# Mutating an antibody Fv against a Lacinutrix T9SS sorting domain protein

The target was the T9SS type A sorting domain-containing protein of Lacinutrix jangbogonensis.

Target sequence, possibly a single domain: MPNPFQDEITITENKPNIEIKCFDAFGRTIPLVQNGNTINTNTLASGIYFFKVSTKTLSRLFKMIKE

Starting Fv, numbered sequentially along its heavy (H:) and light (L:) chains: VH: QVQLQQSGAELMKPGASVKISCKSTGYTSNVNLMEWIKQRPGHGLEWIGEINARLGYLNYNEKFKGKATFTADTSSNTAYMQLSSLTFEDSAVYYCARLRSGRGFIELAYWGQGTSVTVSS VL: DIVMTQSPSSLSASLGGRVTITCKASQDVGRFLGWYQHRPGKGPRLLIHYAARLQPGIPSRFSGGGSGRDYSFNISNLEPEDIATYYCLQIATGATFGGGTKLEIK

Structure prediction before any mutation:
Amino acid sequence: MPNPFQDEITITENKPNIEIKCFDAFGRTIPLVQNGNTINTNTLASGIYFFKVSTKTLSRLFKMIKE
Amino acid sequence: QVQLQQSGAELMKPGASVKISCKSTGYTSNVNLMEWIKQRPGHGLEWIGEINARLGYLNYNEKFKGKATFTADTSSNTAYMQLSSLTFEDSAVYYCARLRSGRGFIELAYWGQGTSVTVSS
Amino acid sequence: DIVMTQSPSSLSASLGGRVTITCKASQDVGRFLGWYQHRPGKGPRLLIHYAARLQPGIPSRFSGGGSGRDYSFNISNLEPEDIATYYCLQIATGATFGGGTKLEIK
């Protein structure tokens, strides 16, 4: 995933069952607009975000910066 | 008006472990991410890593994996760093710090006072 | 891993003078770079953020600039309180301090 990011994030992993959640710096869930493997982030204020990317068997948190 | 209060100085023997605390006060809307920094005389500042305990996020500088372990008690706004298997090279001042995040501003704006750890036989 | 190469490692300058310190990153850090002052007996203090933005409360004689991999920091009209070690820090990927610049004033 690109870091820093601006108005969208594209998932390069070619798996159909990837779940993505976004959290702000306080751990609050931020609703996402996901179109296929692209996440629209243009409404996010500049700052630090955490993206949780999950499959059936794995999940990872990524610290990301919105410009 | 954000304050980070660290635990007091520690005199330790090689091979022991030490746990440093860092309590946050004055935060009402700040980033819930704590950074840890080492300052060894003559070696400058080194980033040890960071924790967001609410999310279970941990990121360690590779150099400090196995040496440093981060935990936190979110109910008391206190973060901890444990240093294990102490050697003379672990003698340093250790800082906790928090990011200030807002419109276009992301940097280590809030620093604790430092905790001196001295490892000596 | 991003390496930050800070130059020079030490400086000596006169009161009222001007100094320049540089940091070069091994990769583009997107201006997510700050400058910090560490005076003896005190904790580090943020001076400049986002490469060029002055932290509130910091005198305007401190300034920064640059982008990509190349960043600079300047102190003009040097005062005795400026005796310190200065560090750059990138936070684009993890975090990495530069090696530091020890400033002395004659």

All structures and effects on binding were computed predictions, not measurements.

## H:Arg54Gln + H:Tyr57Arg + L:Phe32Gln

This mutant gave a large predicted loss, so the starting Fv remained the template. In that design, H:Arg54 hydrogen-bonded to the backbone of target Phe26, H:Tyr57 lay against target Phe50, Leu61 and Lys63, and L:Phe32 covered target Pro4, Ile65 and Glu67. Replacing both rings with polar side chains probably suited these largely nonpolar patches poorly, but the mutant could not be placed reliably on the target.

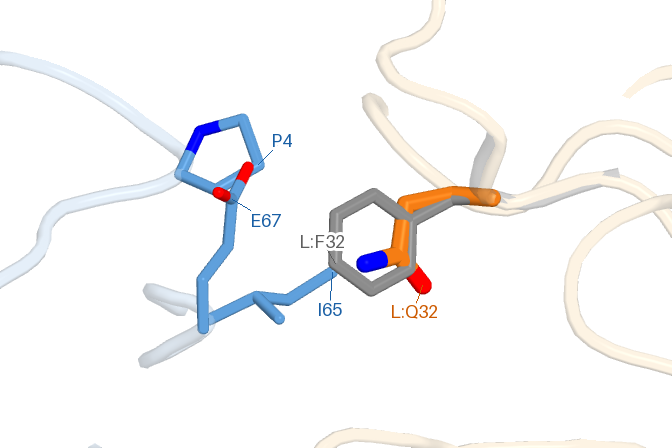
L:Phe32Gln overlaid on the template's pose, with the old side chain gray, the new one orange and target Pro4, Ile65 and Glu67 blue. Here and below, any dashes link polar atoms that lie close in one sampled model; the text follows the consensus of the predictions, so the two can differ.

## H:Ser29Phe + H:Val31Gly + H:Asn52Leu

Predicted affinity was essentially unchanged, and the template was kept. In CDR-H2, H:Leu52 met target Phe50 as the asparagine had. In CDR-H1, H:Phe29 found no lasting partner and H:Gly31 only grazed the target's Ala25–Gly27 loop. A new contact between H:Asn32 and target Phe26 brought no evident benefit.

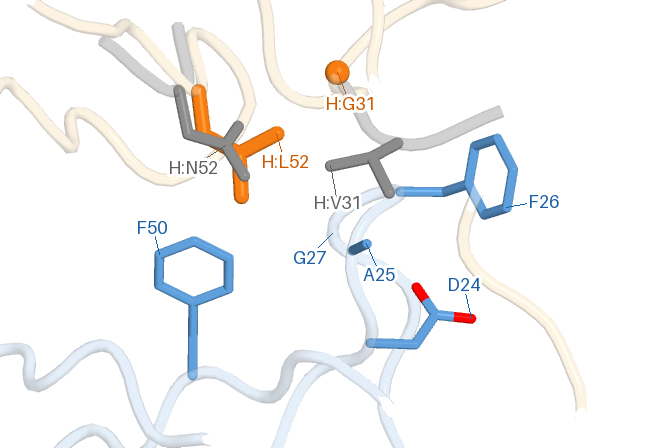
H:Asn52Leu and H:Val31Gly beside target Asp24–Gly27 and Phe50.

## H:Asn52Leu + H:Leu99Met + L:Ala92Leu

These mutations were expected to enhance affinity, and the mutant became the template. H:Leu52 reached target Ala25 and Phe26 as well as Phe50, while H:Met99 in CDR-H3 stayed against target Ile48. In CDR-L3, L:Leu92 kept the backbone hydrogen bond to target Asn3 and also packed against it. The added packing may have outweighed the loss of H:Ser101's hydrogen bond to the target's Ile48 backbone, although no single mutation could be credited.

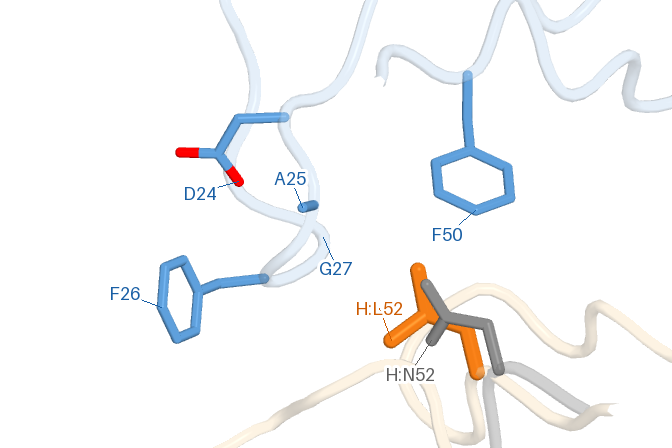
H:Asn52Leu with target Asp24–Gly27 and Phe50.

## H:Arg54Ser + L:Phe32Tyr + L:Leu92Ala

A predicted loss left the template in place. L:Ala92 gave up both the packing and the hydrogen bond at target Asn3, and H:Ser54 only brushed target Gly27, where the arginine had rested. L:Tyr32 in CDR-L1 preserved the phenylalanine's contacts, so the two shortened side chains were the likelier cause.

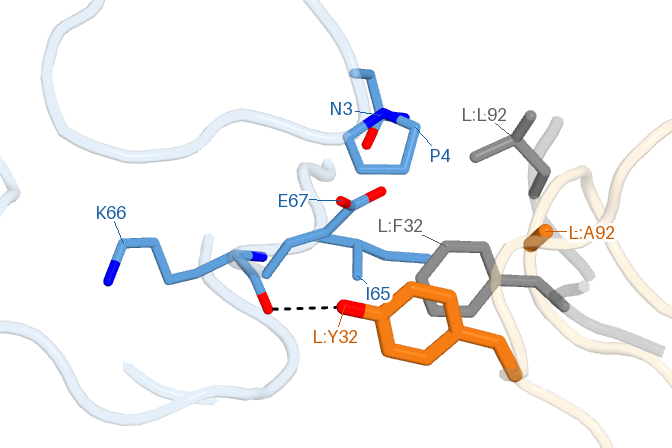
L:Phe32Tyr and L:Leu92Ala near target Asn3, Pro4 and Ile65–Glu67.

## H:Leu33Trp + H:Leu52Val + H:Arg103Pro

The prediction was neutral, and nothing was carried forward. The bulky H:Trp33 added target Ala25 and Ile48 to its Phe50 contact, but the smaller H:Val52 let go of target Ala25 and Phe26. H:Pro103 largely withdrew from target Ala45, and H:Leu55 lost target Gly27 and Leu61. Gains and losses in packing appeared to cancel.

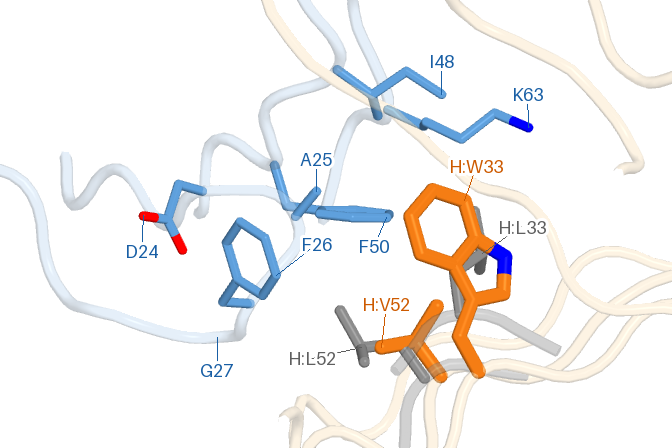
H:Leu33Trp and H:Leu52Val among target Asp24–Gly27, Ile48, Phe50 and Lys63.

## H:Arg54Leu + H:Tyr57Ile + L:Gly94Lys

This combination was expected to reduce affinity sharply and was dropped. It removed the arginine beside target Gly27 and the ring spanning target Phe50, Leu61 and Lys63, and put a charge at L:94, which had no stable contact. Isoleucine may have been a poor substitute for a broad, flat ring, but without a reliable model of the complex the cause stayed uncertain.

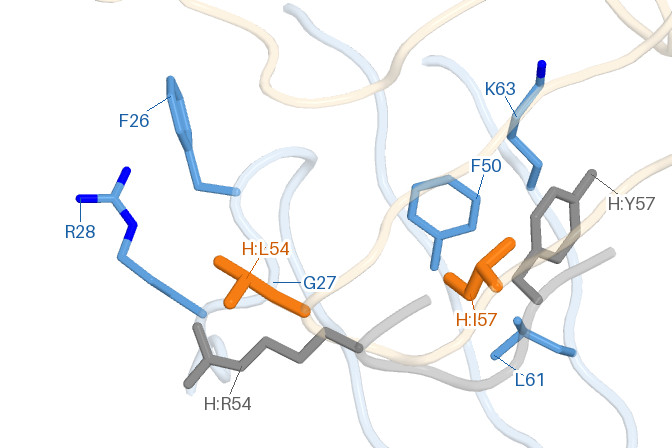
H:Tyr57Ile and H:Arg54Leu with target Phe26–Arg28, Phe50, Leu61 and Lys63.

## H:Tyr57Asn + H:Ser101Asp + L:Phe32Leu

The result was a predicted loss, and the template stood. H:Asn57 held none of the tyrosine's contacts, and H:Asp101 left target Phe26. The Fv shifted, with L:Leu32 keeping target Ile65 but trading Pro4 and Glu67 for Asn3 and Lys63. New light-chain contacts apparently failed to make up for poorer heavy-chain coverage of target Phe50 and Lys63.

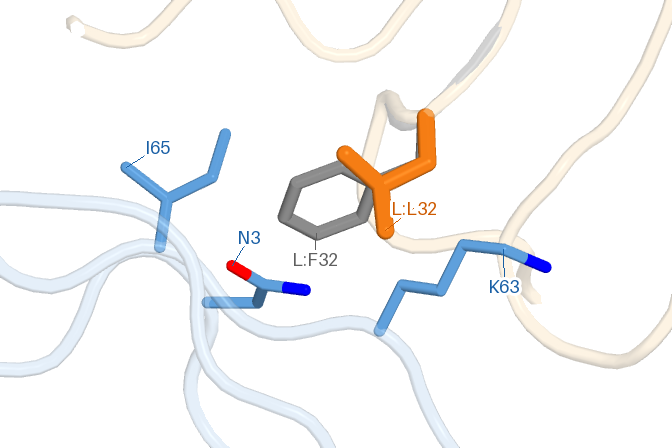
L:Phe32Leu near target Asn3, Lys63 and Ile65, with the template overlaid on the new pose.

## H:Leu55Phe + L:Phe32Tyr + L:Leu92Val

A large predicted loss ruled this mutant out. H:Leu55 had fitted among target Phe23, Gly27, Phe50 and Leu61, whereas phenylalanine reached only Phe23 and Gly27. L:Val92 kept the hydrogen bond to target Asn3 without the packing, and L:Tyr32 retained the old ring's partners. Both leucines had hydrophobic replacements, which suggested that shape mattered as well.

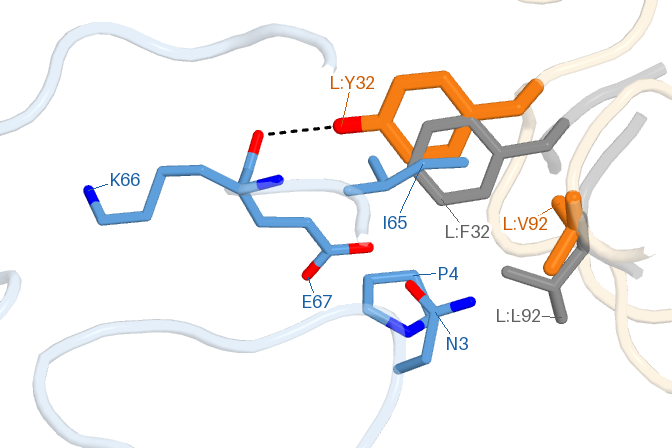
L:Phe32Tyr and L:Leu92Val beside target Asn3, Pro4 and Ile65–Glu67.

## H:Leu33Gly + L:Tyr50Leu + L:Gly94Ile

Predicted affinity fell steeply, and the mutations were discarded. Glycine at H:33 removed the side chain that had rested on target Phe50. L:Leu50 lost a marginal contact with target Glu67, and L:94 remained unengaged. Uncovering Phe50 was the most visible explanation, though glycine could also have loosened CDR-H1.

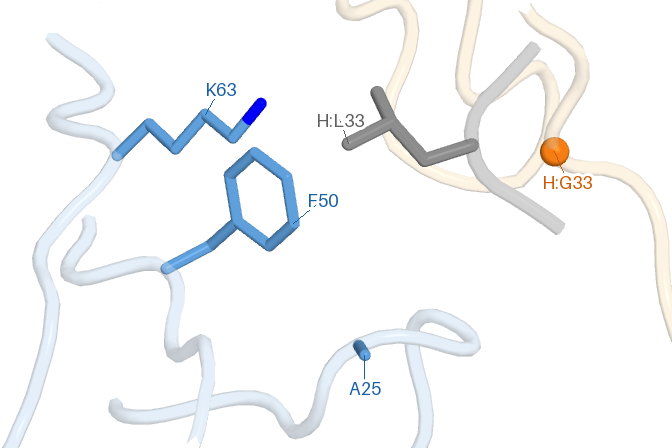
H:Leu33Gly with target Ala25, Phe50 and Lys63.

## H:Leu33Phe + H:Tyr57Glu + L:Phe32Met

Little change in affinity was predicted, so the template was retained. The Fv moved, and H:Glu57 left the tyrosine's patch to form a salt bridge with target Lys52. H:Phe33 touched target Lys63 as well as Phe50, while L:Met32 exchanged target Pro4, Ile65 and Glu67 for Lys63. This different arrangement seemed to compensate for the two missing rings.

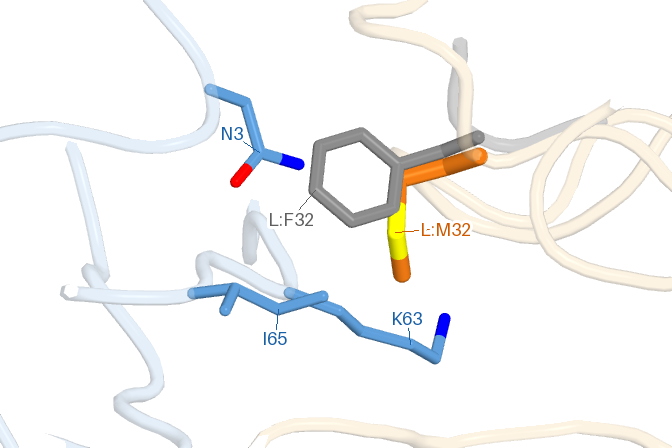
L:Phe32Met near target Asn3, Lys63 and Ile65, with the template superimposed on the new pose.

## H:Val31Gly + H:Gly104Arg + L:Phe32Tyr

This mutant brought a predicted gain and took over as the template. L:Tyr32 kept the ring's contacts with target Pro4, Ile65 and Glu67 and added a hydrogen bond to Glu67. H:Gly31 only skimmed the target, but its neighbour H:Asn32 formed a backbone-to-backbone hydrogen bond with target Ala25, perhaps because glycine allowed a closer approach. H:Arg104 had no consistent partner, and H:Ser101 replaced H:Met99 against target Ile48. The new hydrogen bonds plausibly helped, although the tyrosine and glycine had each appeared earlier without a gain.

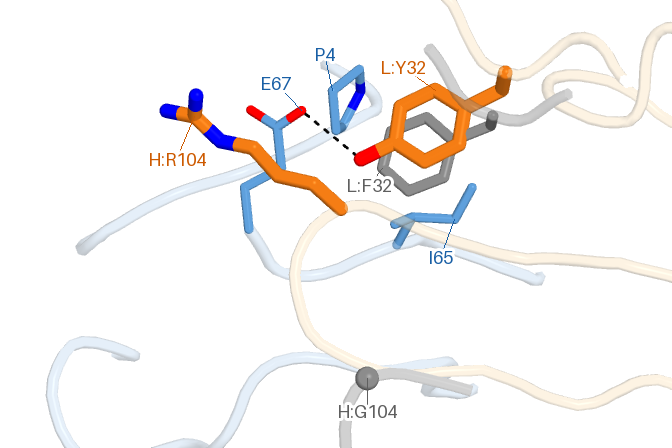
L:Phe32Tyr and H:Gly104Arg, shown with target Pro4, Ile65 and Glu67.

## H:Arg54Ser + H:Ser101His + L:Thr93Ser

Affinity was expected to stay level, and the mutant was not adopted. H:Ser54 removed a positive charge near target Arg28 and hydrogen-bonded to the target's Phe26 backbone. H:His101 kept target Ile48, bonded to its backbone and reached Gly47, while L:93 stayed out of contact. These apparently favorable changes did not explain the flat result.

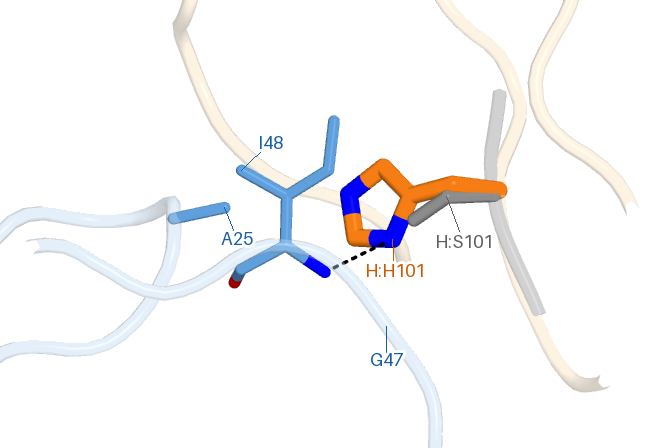
H:Ser101His beside target Ala25, Gly47 and Ile48.

## H:Ser29Leu + H:Asn32Tyr + H:Arg54Ser

Neither a gain nor a loss was predicted, leaving the template unchanged. H:Tyr32 leaned on target Phe26 but gave up the backbone bond to Ala25. H:Ser54 left target Gly27 to touch Phe26 and bond to the Ala25 backbone, and H:Leu29 made no lasting contact. One way of holding this loop seemed to have replaced another.

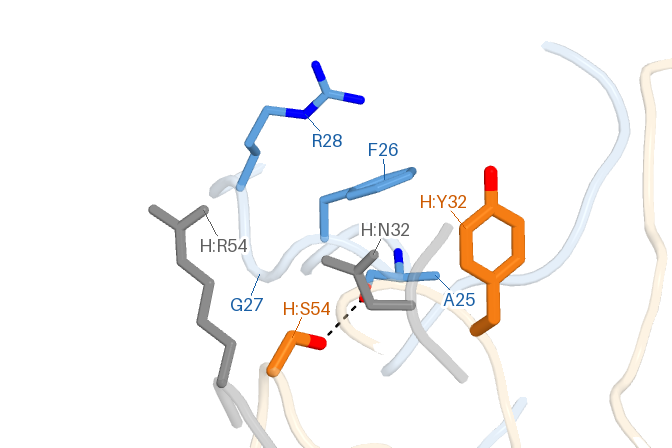
H:Arg54Ser and H:Asn32Tyr along target Ala25–Arg28.

## H:Leu33Gly + H:Leu55Gln + L:Leu92Val

Replacing these leucines was expected to reduce affinity greatly, and the mutant was set aside. H:Gly33 again lost target Phe50. H:Gln55 hydrogen-bonded to the target backbone at Asp24 and Ala25 but surrendered Phe23 and Leu61, while L:Val92 moved its packing from target Asn3 to Ile65. H:Asn32's backbone bond also disappeared. The new polar contacts probably could not repay the lost nonpolar burial.

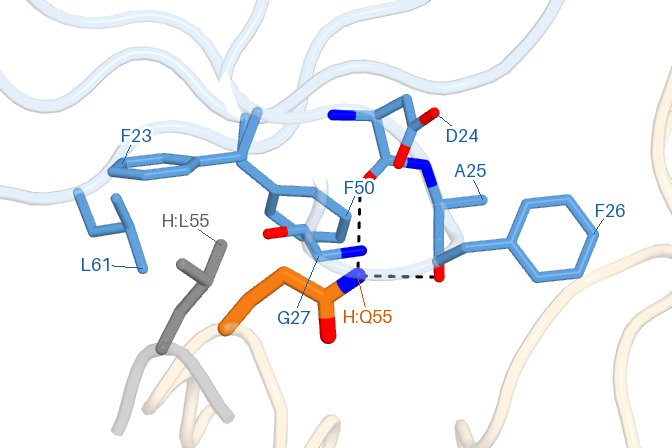
H:Leu55Gln among target Phe23–Gly27, Phe50 and Leu61.

## H:Ser29Asp + H:Asn32Gly + L:Leu92Ala

The mutant showed a predicted loss and went no further. H:Asp29 gained a salt bridge to target Arg28, and the backbone bond to target Ala25 passed from H:32 to H:Leu33. However, L:Ala92 again lost its hold on target Asn3, and H:Ser101 left target Ile48. This second loss with alanine at L:92 suggested that the leucine mattered.

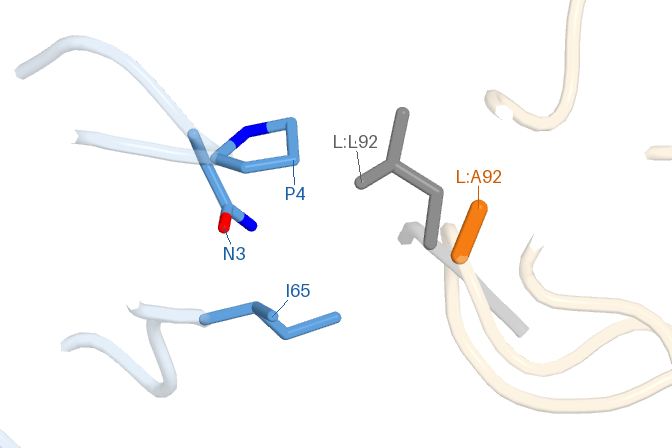
L:Leu92Ala near target Asn3, Pro4 and Ile65.

## H:Gly56Leu + H:Ser101Pro + L:Gly94Pro

These mutations were expected to reduce affinity and were not kept. H:Pro101 lost the serine's contact with target Ile48, and neither H:Leu56 nor L:Pro94 retained the glycines' glancing contacts. The hydrogen bonds from H:Asn32 to target Ala25 and from L:Leu92 to target Asn3 also vanished. Removing glycines and adding prolines restricts a backbone, which may have distorted the loops.

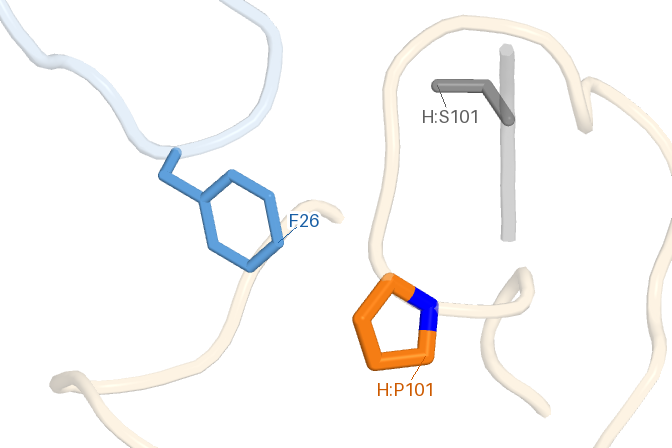
H:Ser101Pro near target Phe26, with the template overlaid on the new pose.

## H:Leu55Tyr + H:Tyr57Asp + L:Ile91Leu

The predicted loss was large, and the template stayed. H:Tyr55 retained only target Phe23, and H:Asp57 lost target Phe50, Leu61 and Lys63. L:91 scarcely reached target Ile65 with either side chain. Although H:Leu58 moved onto target Phe50 and Leu61, disruption of the original CDR-H2 packing was the likely cause.

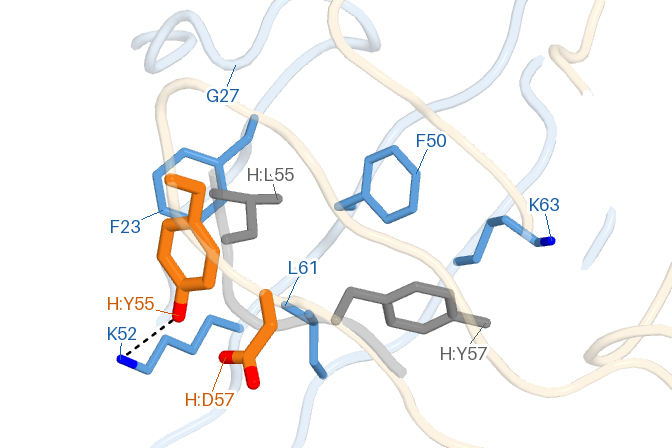
H:Leu55Tyr and H:Tyr57Asp with target Phe23, Gly27, Phe50, Lys52, Leu61 and Lys63.

## H:Ser101His + H:Gly102Glu + L:Ile91Val

Predicted affinity hardly moved, so the template was kept. H:His101 added target Ala25 to the existing Ile48 contact, H:Glu102 lost the glycine's faint contacts with target Ser46 and Gly47, and L:Val91 remained marginal at target Ile65. Histidine again appeared to fit at H:101 without a clear advantage.

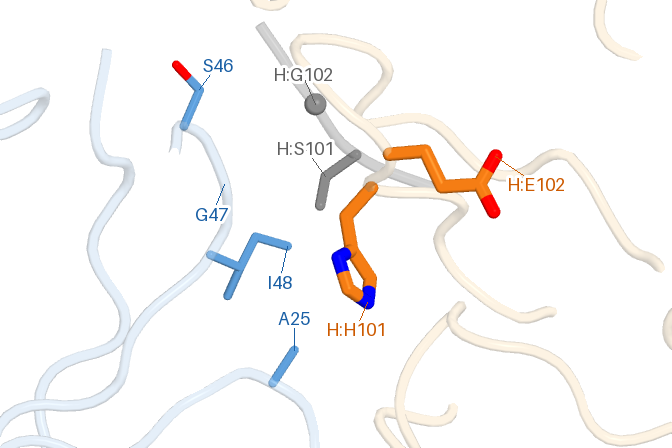
H:Ser101His and H:Gly102Glu beside target Ala25 and Ser46–Ile48.

## The final design

The best design was the last template, carrying H:Asn52Leu + H:Leu99Met + L:Ala92Leu and H:Val31Gly + H:Gly104Arg + L:Phe32Tyr. It showed a large predicted gain over the starting Fv, and its interface was modelled with moderate confidence.

Final sequence: VH: QVQLQQSGAELMKPGASVKISCKSTGYTSNGNLMEWIKQRPGHGLEWIGEILARLGYLNYNEKFKGKATFTADTSSNTAYMQLSSLTFEDSAVYYCARMRSGRRFIELAYWGQGTSVTVSS VL: DIVMTQSPSSLSASLGGRVTITCKASQDVGRYLGWYQHRPGKGPRLLIHYAARLQPGIPSRFSGGGSGRDYSFNISNLEPEDIATYYCLQILTGATFGGGTKLEIK

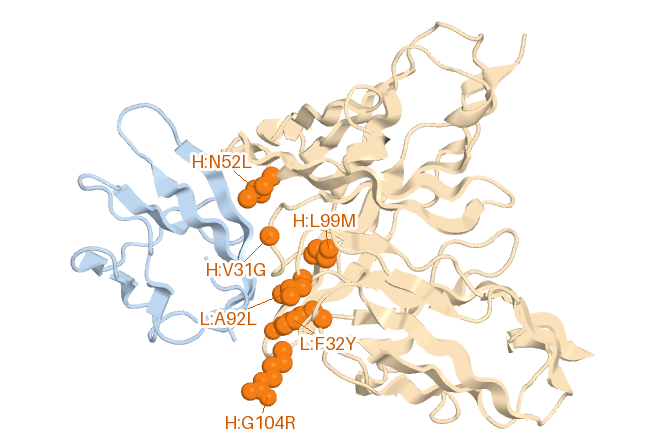
The final complex, with the target pale blue, the Fv pale orange and the mutated side chains as orange spheres.

## What this target wanted from a binder

The predictions favored close nonpolar packing over the target's strand residues Phe23, Phe50 and Leu61, supplied by leucines at H:33, H:52 and H:55 and tyrosine at H:57. Beside this patch, H:Glu50 formed a salt bridge with target Lys63, and H:Ile106 covered target Ile48 and Ile65. On the light chain, they favored an aromatic ring at L:32, with tyrosine able to bond to target Glu67, and leucine at L:92 against target Asn3. Aromatics at H:33, serine at H:54 and histidine at H:101 appeared tolerable.

The changes to avoid, inferred from combined mutations, were glycine at H:33, aromatic or polar replacements for H:Leu55, shorter side chains at L:92 and possibly prolines at H:101 and L:94. Replacing H:Tyr57 accompanied a predicted loss except in a shifted pose with a new salt bridge. Overall, the predictions favored adding polar contacts only while preserving the nonpolar packing.